Researcher: The target is a PEP-CTERM protein-sorting domain-containing protein from Methylophilus.

Target sequence: MLNIKKSLAAMAIGSAMLLPMTSFATVTNFGDITNSTSATGLFSTVVIGGLVFDGGDTFNFSLNAADKSNISIDITQLFGINIGNSYFSLKQGATEISQIALDPLILLKTESYTFNSLVNGNYSLSLIPSNILALNFGGKVSITAIPVPEPETNALMFLGLGIIGMIARRKFV

Starting minibinder: SLVDEFLSEVPESPGFVADALISFYMLGDDDFLREFGVRMSPAQERTLERYAREQRGARRAAVEAALADVRELREEARHQ

Predicted starting complex, target first:
């Protein structure tokens, strides 16, 4: 039989745990990754009883190419079980441009996700953990950017060669 | 090894390592936890213990339970 004072203490403790849980979201700033070999970070989450205790890792980066860049996001799960609806949210500025589902990941296998023709600007990749299962997981993420050659540069080169050719023709005739 | 990879992250990423330990503890992977405990240096242990004291509520309890199991499995291995 529950003691009324013990029951009131349990409810007071339980009520105090209803305060907003600011997950300690680790924010990693990779900076300008244009022409970087890769930028690598760690991600992890702990979800117990539908409560997030450690989640929401965010990786910020920027692209500053001559025109556009392609990127590869390589994700390797290193531990845990991922059977919820956790995902990485890829944002361009404040606009979400993609979601990368994590529940098909195979432990210790690297999966690659490519995004082509991205404009210059600020980007973020954020782990959004599921609140459904009392499971946790984590791993590594690597982001690699490859600049896309600018078509206008090729056009200017052909124009330059054309002008040089017209000048050279006049001098030799 | 995988254990050495997690141990190398303790100085800069104790939260990531703690989440891994909680996961292995909840799954009952005593082989991983035992190797982790045997290979863990005193400095790494102090860093993880400090990290645990900085946590609150159920997360602190989970990290402390995982570390307690790591220490118990280490002591068991030392007496074999």
């Amino acid at each position: 039989m529950l003691n009324i004072k013990k029951s009131l203490a349990a409810m007071a403790i339980g009520s105090a745990m209803l305060l907003p849980m600011t997950s300690f979201a680790t924010v990693t700033n990779f900076g300008d990754i244009t022409n970087s070999t890769s930028a690598t970070g760690l991600f992890s989450t702990v979800v117990i009883g539908g409560l997030v205790f450690d989640g929401g890792d965010t990786f910020n980066f920027s692209l500053n190419a001559a025109d556009k860049s392609n990127i590869s996001i390589d994700i390797t799960q290193l531990f845990g079980i991922n059977i919820g609806n956790s995902y990485f949210s890829l944002k361009q500025g404040a606009t979400e441009i993609s979601q990368i589902a994590l529940d098909p990941l195979i432990l210790l296998k690297t999966e690659s996700y490519t995004f082509n023709s991205l404009v210059n600007g600020n980007y973020s990749l954020s782990l959004i953990p599921s609140n459904i299962l009392a499971l946790n997981f984590g791993g590594k993420v690597s982001i690699t950017a490859i600049p896309v050659p600018e078509p206008e540069t090729n056009a200017l080169m052909f124009l330059g060669l054309g002008i040089i050719g017209m000048i050279a023709r006049r001098k030799f005739v | 090894s995988l254990v050495d990879e997690f141990l190398s992250e303790v100085p800069e990423s104790p939260g990531f390592v703690a989440d891994a330990l909680i996961s292995f503890y909840m799954l009952g992977d005593d082989d991983f936890l035992r190797e982790f405990g045997v290979r863990m240096s005193p400095a790494q242990e102090r860093t993880l213990e400090r990290y645990a004291r900085e946590q609150r509520g159920a997360r602190r309890a989970a990290v402390e339970a995982a570390l307690a199991d790591v220490r118990e499995l280490r002591e068991e291995a030392r007496h074999q």

Modeller: All structures and binding outcomes here are computed predictions, not measurements.

Researcher: Does mutating the binder with E9Y+Y25E+R59Y leave binding unchanged?

Modeller: No, predicted binding goes up, making this the running best. In helix 5, R59Y trades a salt bridge with target D54 for packing on target V46, keeping contact with F53. An aromatic ring may suit those nonpolar neighbours, though its effect isn't isolated. Binder position 9 still rests on target L42, and position 25 has no lasting contact.

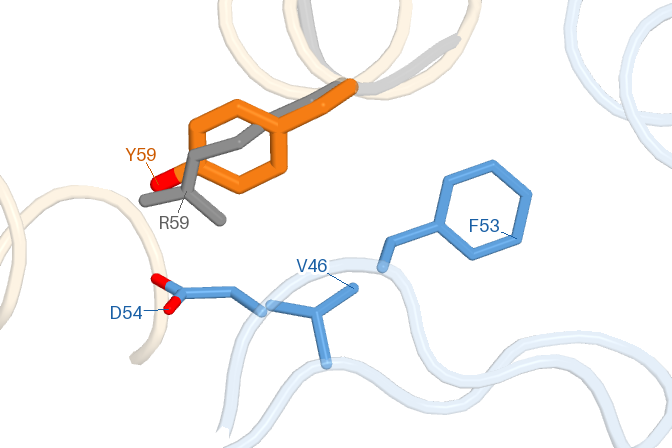
R59Y beside target V46, F53 and D54, with the old binder overlaid on the new pose, the old side chain gray, the new orange and target residues blue. Dashes in these pictures mark polar contacts in a single prediction; the text goes by what most predictions agree on, which may be fewer bonds.

Researcher: Judge E5I+F16D+A62S: does binding drop?

Modeller: Yes, it drops sharply in the prediction, with no reliable bound arrangement. Binder F16, in helix 2, had nestled among target L42, F43, L78 and F79, where a charged aspartate is probably costly. E5I also removes the charge that paired with target K140, while binder A62 had only grazed target I13.

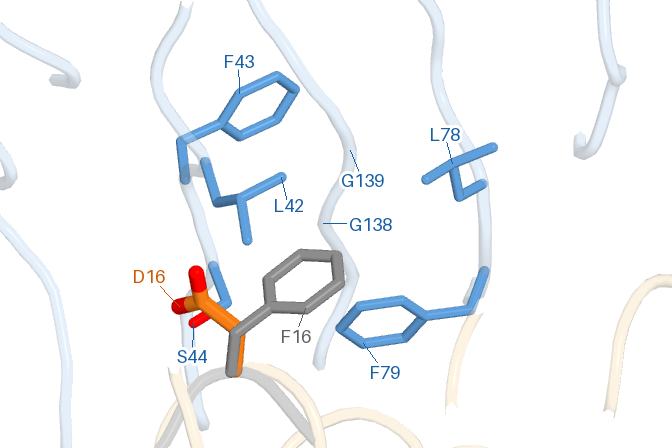
F16D overlaid on the earlier pose, among target L42, F43, L78 and F79.

Researcher: Is Y9L+D19N+Y59R deleterious to binding?

Modeller: Yes, it is predicted to be deleterious. Binder R59 only brushes target V46 and F53, where tyrosine packed, which may explain the loss. Binder L9 still meets target L42, and binder N19 adds a hydrogen bond to target D54 without rescuing the combination.

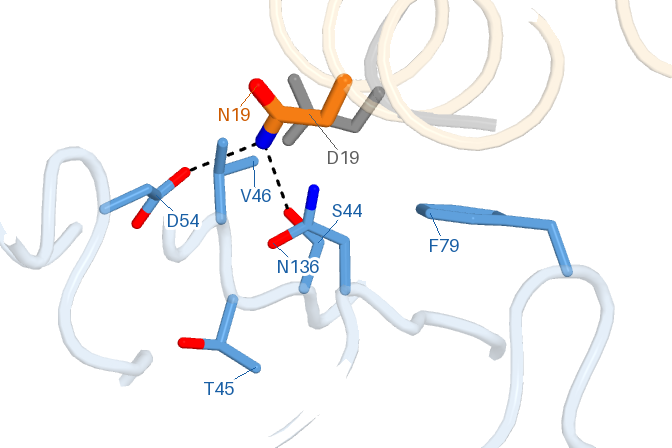
D19N near target S44, V46 and D54.

Researcher: Does D19N+S23N+D69E strengthen binding?

Modeller: Yes, it strengthens predicted binding and becomes the running best. In helix 2, binder D19 sat near target D54, another negative charge. Neutral asparagine hydrogen-bonds to it instead, keeps the bond to target S44 and adds a backbone hydrogen bond with target N136. Relieving that repulsion plausibly helps, this time with binder Y59 retained. S23N keeps packing on target F79 but loses its contacts with N136, and binder position 69 stays out of the interface.

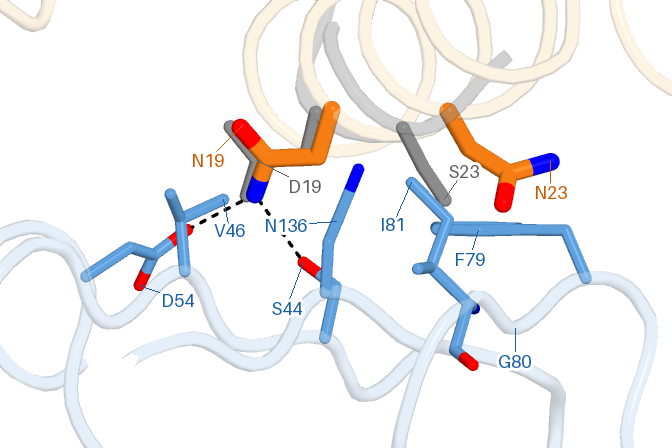
D19N+S23N near target S44, D54, F79 and N136.

Researcher: Is N19Q+N23L+E69Q something I'd regret ordering?

Modeller: Probably; predicted binding gets far worse, and the binder has no dependable placement. Glutamine may be too long to reproduce binder N19's hydrogen bonds to target S44 and D54, but N23L also alters a neighbour of target F79, so the cause is uncertain.

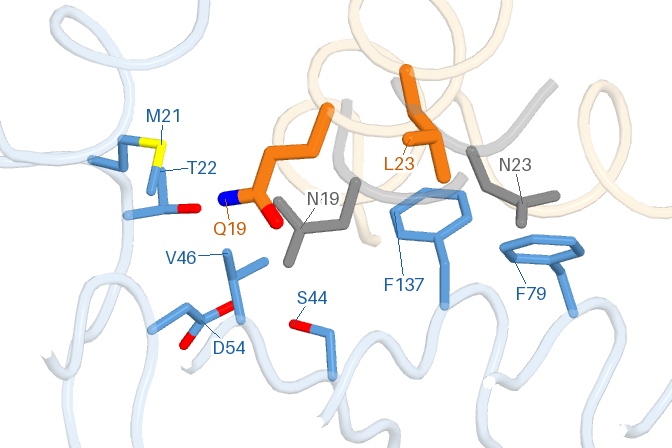
N19Q+N23L with target S44, V46, D54 and F79.

Researcher: If F6I+Y9L+F16Y were made, would it lose grip on the target?

Modeller: Yes, its grip is expected to loosen greatly, and no convincing complex emerges. Binder F6 and Y9 in helix 1, together with F16, had covered target L42, L78 and F79. Replacing two rings and adding a hydroxyl to the third may spoil that fit.

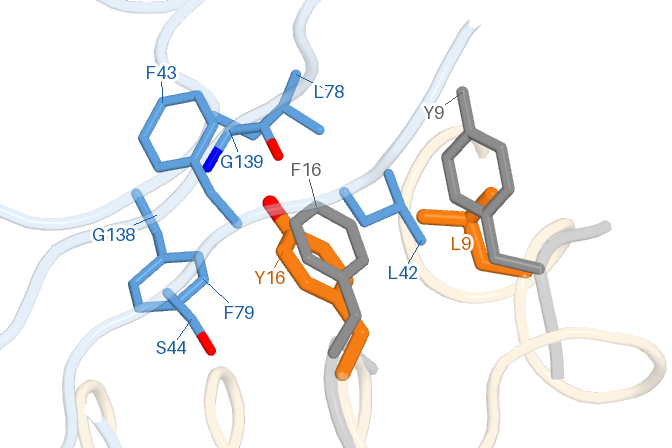
F16Y+Y9L with target L42, F43, L78 and F79.

Researcher: Does L2I+A61V+A68M leave binding unchanged?

Modeller: No, computed binding goes down. L2I weakens packing on target L108, yet binder V61 gains contacts with target A12, I13 and A16, and binder N23 reaches target N136. Binder M68 finds no steady partner. The contacts don't readily explain this round.

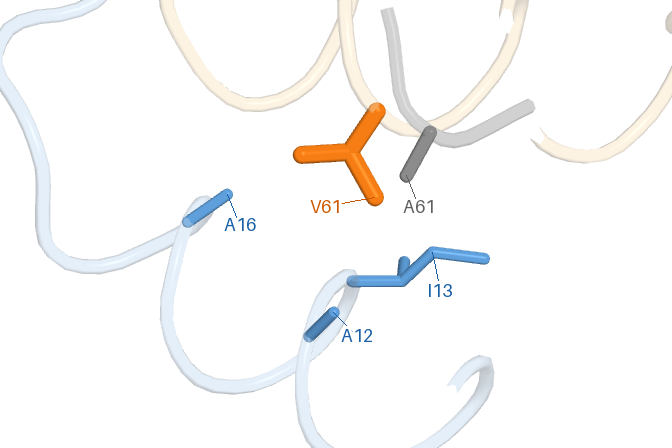
A61V against target A12, I13 and A16.

Researcher: Judge M26Q+A43E+A61L: does binding drop?

Modeller: No, predicted binding climbs, and this becomes the running best. None of these positions held a steady contact before. Now binder Q26 hydrogen-bonds through its amide to N136 in a target loop, and binder L61 lies against I13 in a target helix. Either could help, as could binder N23's added packing on target N136. Binder E43 remains unengaged.

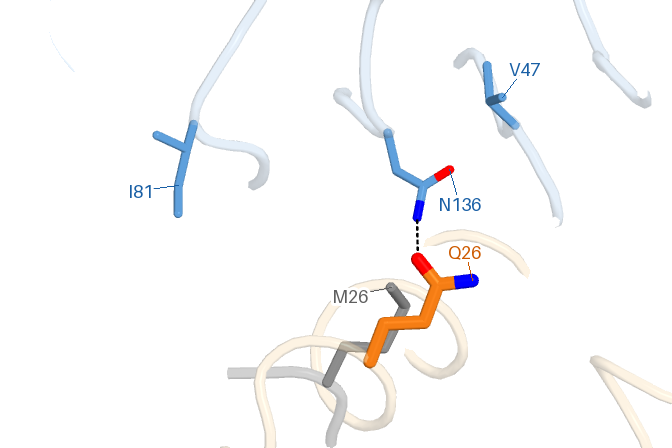
M26Q near target V47, I81 and N136.

Researcher: Is L2E+F16M+L61V deleterious to binding?

Modeller: Yes, severely so in the prediction. Binder M16 keeps target L42, S44 and F79 but loses F43, L78, G138 and G139, suggesting that a flexible chain cannot fill the site as the ring does. Binder E2 is marginal to the interface, and V61's wider contact with target A12, I13 and A16 doesn't compensate.

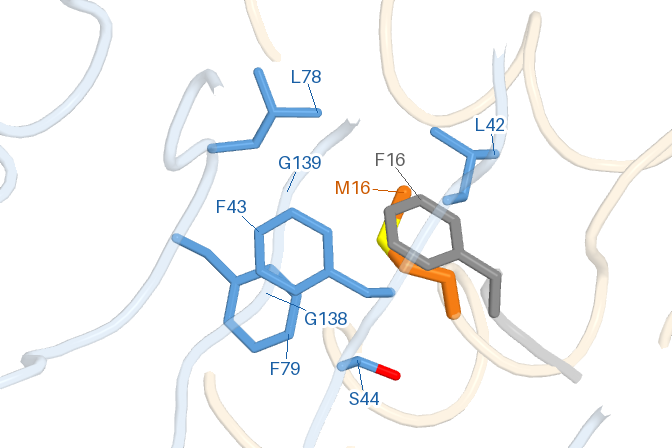
F16M among target L42, F43, L78, F79 and G139.

Researcher: Does E5Y+Y9A+Y59H strengthen binding?

Modeller: No, modelled binding gets much weaker. E5Y forfeits the salt bridge to target K140, and Y9A no longer reaches target L42. Binder Y59 had been packing on target F24, V46 and I48, whereas histidine sits against F53 and D54. Any of these changes could contribute.

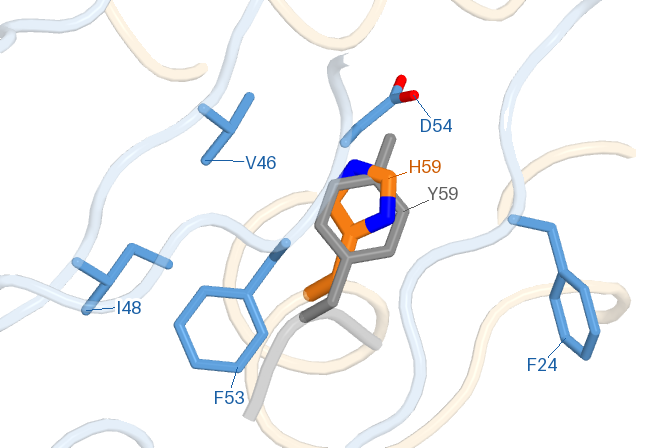
Y59H with target F24, V46, I48, F53 and D54.

Researcher: Would I regret ordering Q26L+A58M+L61G?

Modeller: Probably; binding is predicted to get much worse. Leucine's side chain cannot make binder Q26's hydrogen bond to target N136, and glycine leaves nothing to pack on target I13. Binder position 58 switches from target A16 to M21 and I48, while binder Y59 loses target F24. The lost contacts seem to outweigh the new ones.

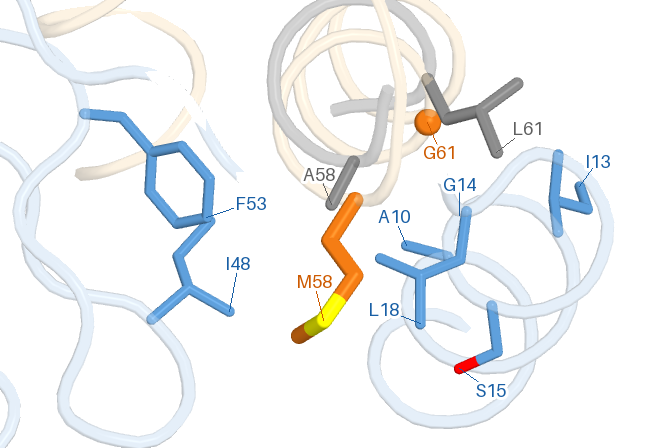
A58M+L61G near target I13, I48 and F53.

Researcher: If N19E+F24L+A58L were made, would it lose grip?

Modeller: Yes, its predicted grip loosens greatly. N19E puts a negative charge back beside target D54 and loses that hydrogen bond, while shrinking binder F24 removes its packing on target F79. Both look costly, despite binder L58 spreading across target A12, A16, I48 and F53.

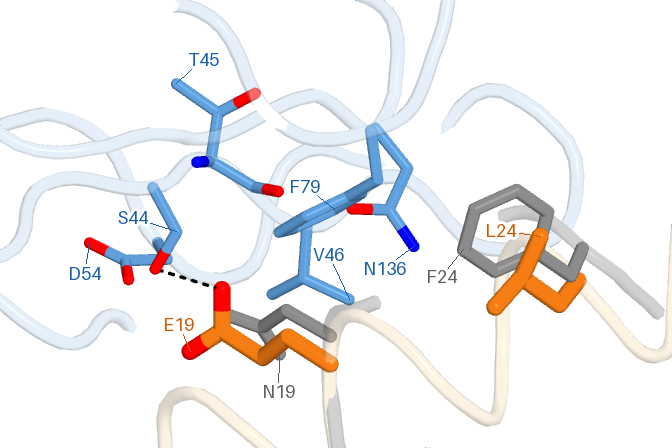
N19E+F24L near target S44, D54 and F79.

Researcher: Does L2F+N19L+L27A leave binding unchanged?

Modeller: No, predicted binding falls steeply. Binder L19 still touches target V46 but cannot supply the hydrogen bonds to S44 and D54, so a polar group probably matters here. L27A also gives up target I81, and binder Q26 loses its bond to target N136. Binder F2's packing on target L108 isn't enough to offset this.

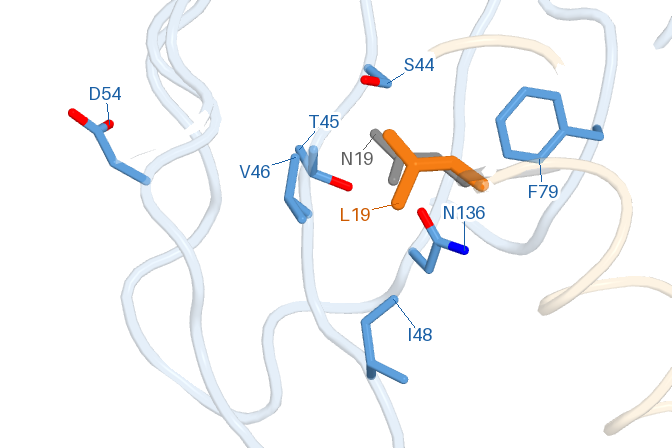
N19L beside target S44, V46 and D54.

Researcher: Judge F6W+Y9M+A62L: does binding drop?

Modeller: Yes, computed binding drops a long way. Binder W6 keeps target F79 but loses L78, binder M9 only skims target L42, and binder L62 reaches target F53 as well as I48. The binder shifts, perhaps to accommodate the added bulk, separating its E5 from target K140 and its F24 from target F79.

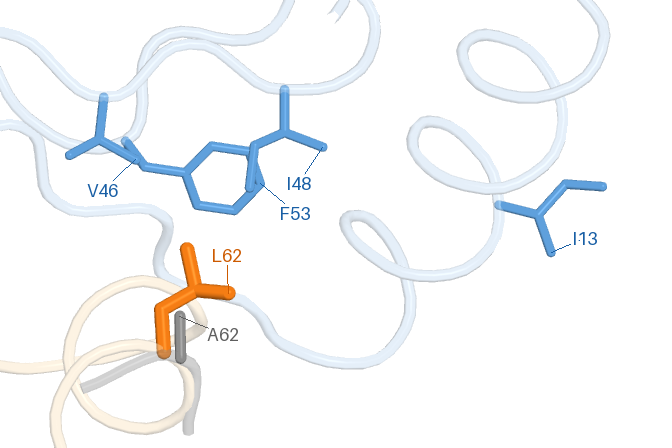
A62L near target V46, I48 and F53.

Researcher: Is F16Y+A58H+A65E deleterious to binding?

Modeller: Yes, it is predicted to be strongly deleterious. Binder Y16 gains a hydrogen bond to the backbone of target G139 but loses L78 and G138, so the hydroxyl may unseat the ring. A58H exchanges packing on target A16 for glancing contacts, and A65E loses a faint touch on target A9.

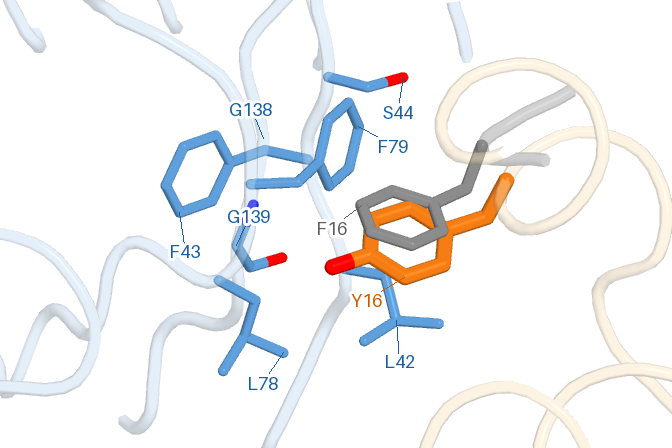
F16Y among target L42, L78, F79, G138 and G139.

Researcher: Which design comes out best overall?

Modeller: The one from round eight, carrying E9Y+D19N+S23N+Y25E+M26Q+A43E+R59Y+A61L+D69E. It is predicted to bind far better than the start, with a confidently modelled interface.

Final sequence: SLVDEFLSYVPESPGFVANALINFEQLGDDDFLREFGVRMSPEQERTLERYAREQRGAYRLAVEAALAEVRELREEARHQ

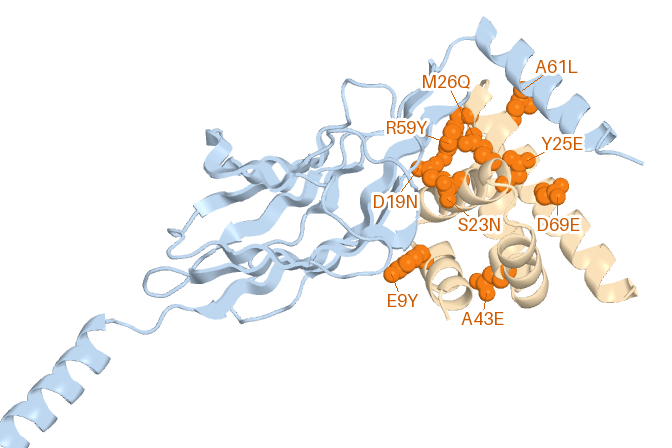
The final complex, with the target pale blue, the binder pale orange and side chains that differ from the start as orange spheres.

Researcher: What does this target want from a binder?

Modeller: The mutations come in groups, so individual preferences are inferences. The predictions favor aromatic rings at binder F6, Y9, F16 and F24, covering target strand residues L42, L78 and F79. They also favor nonpolar packing by binder L27 on target I81, binder Y59 on target V46 and I48, and binder L61 on target I13. The favored polar pairs are binder N19 with target S44 and D54, binder Q26 with target N136, and binder E5 with target K140.

On the binder, they argue against replacing F16, putting an acidic, longer or nonpolar side chain at 19, or enlarging A58 and A62. Extra contacts alone are a poor guide, since several variants gain them and are still predicted to bind worse.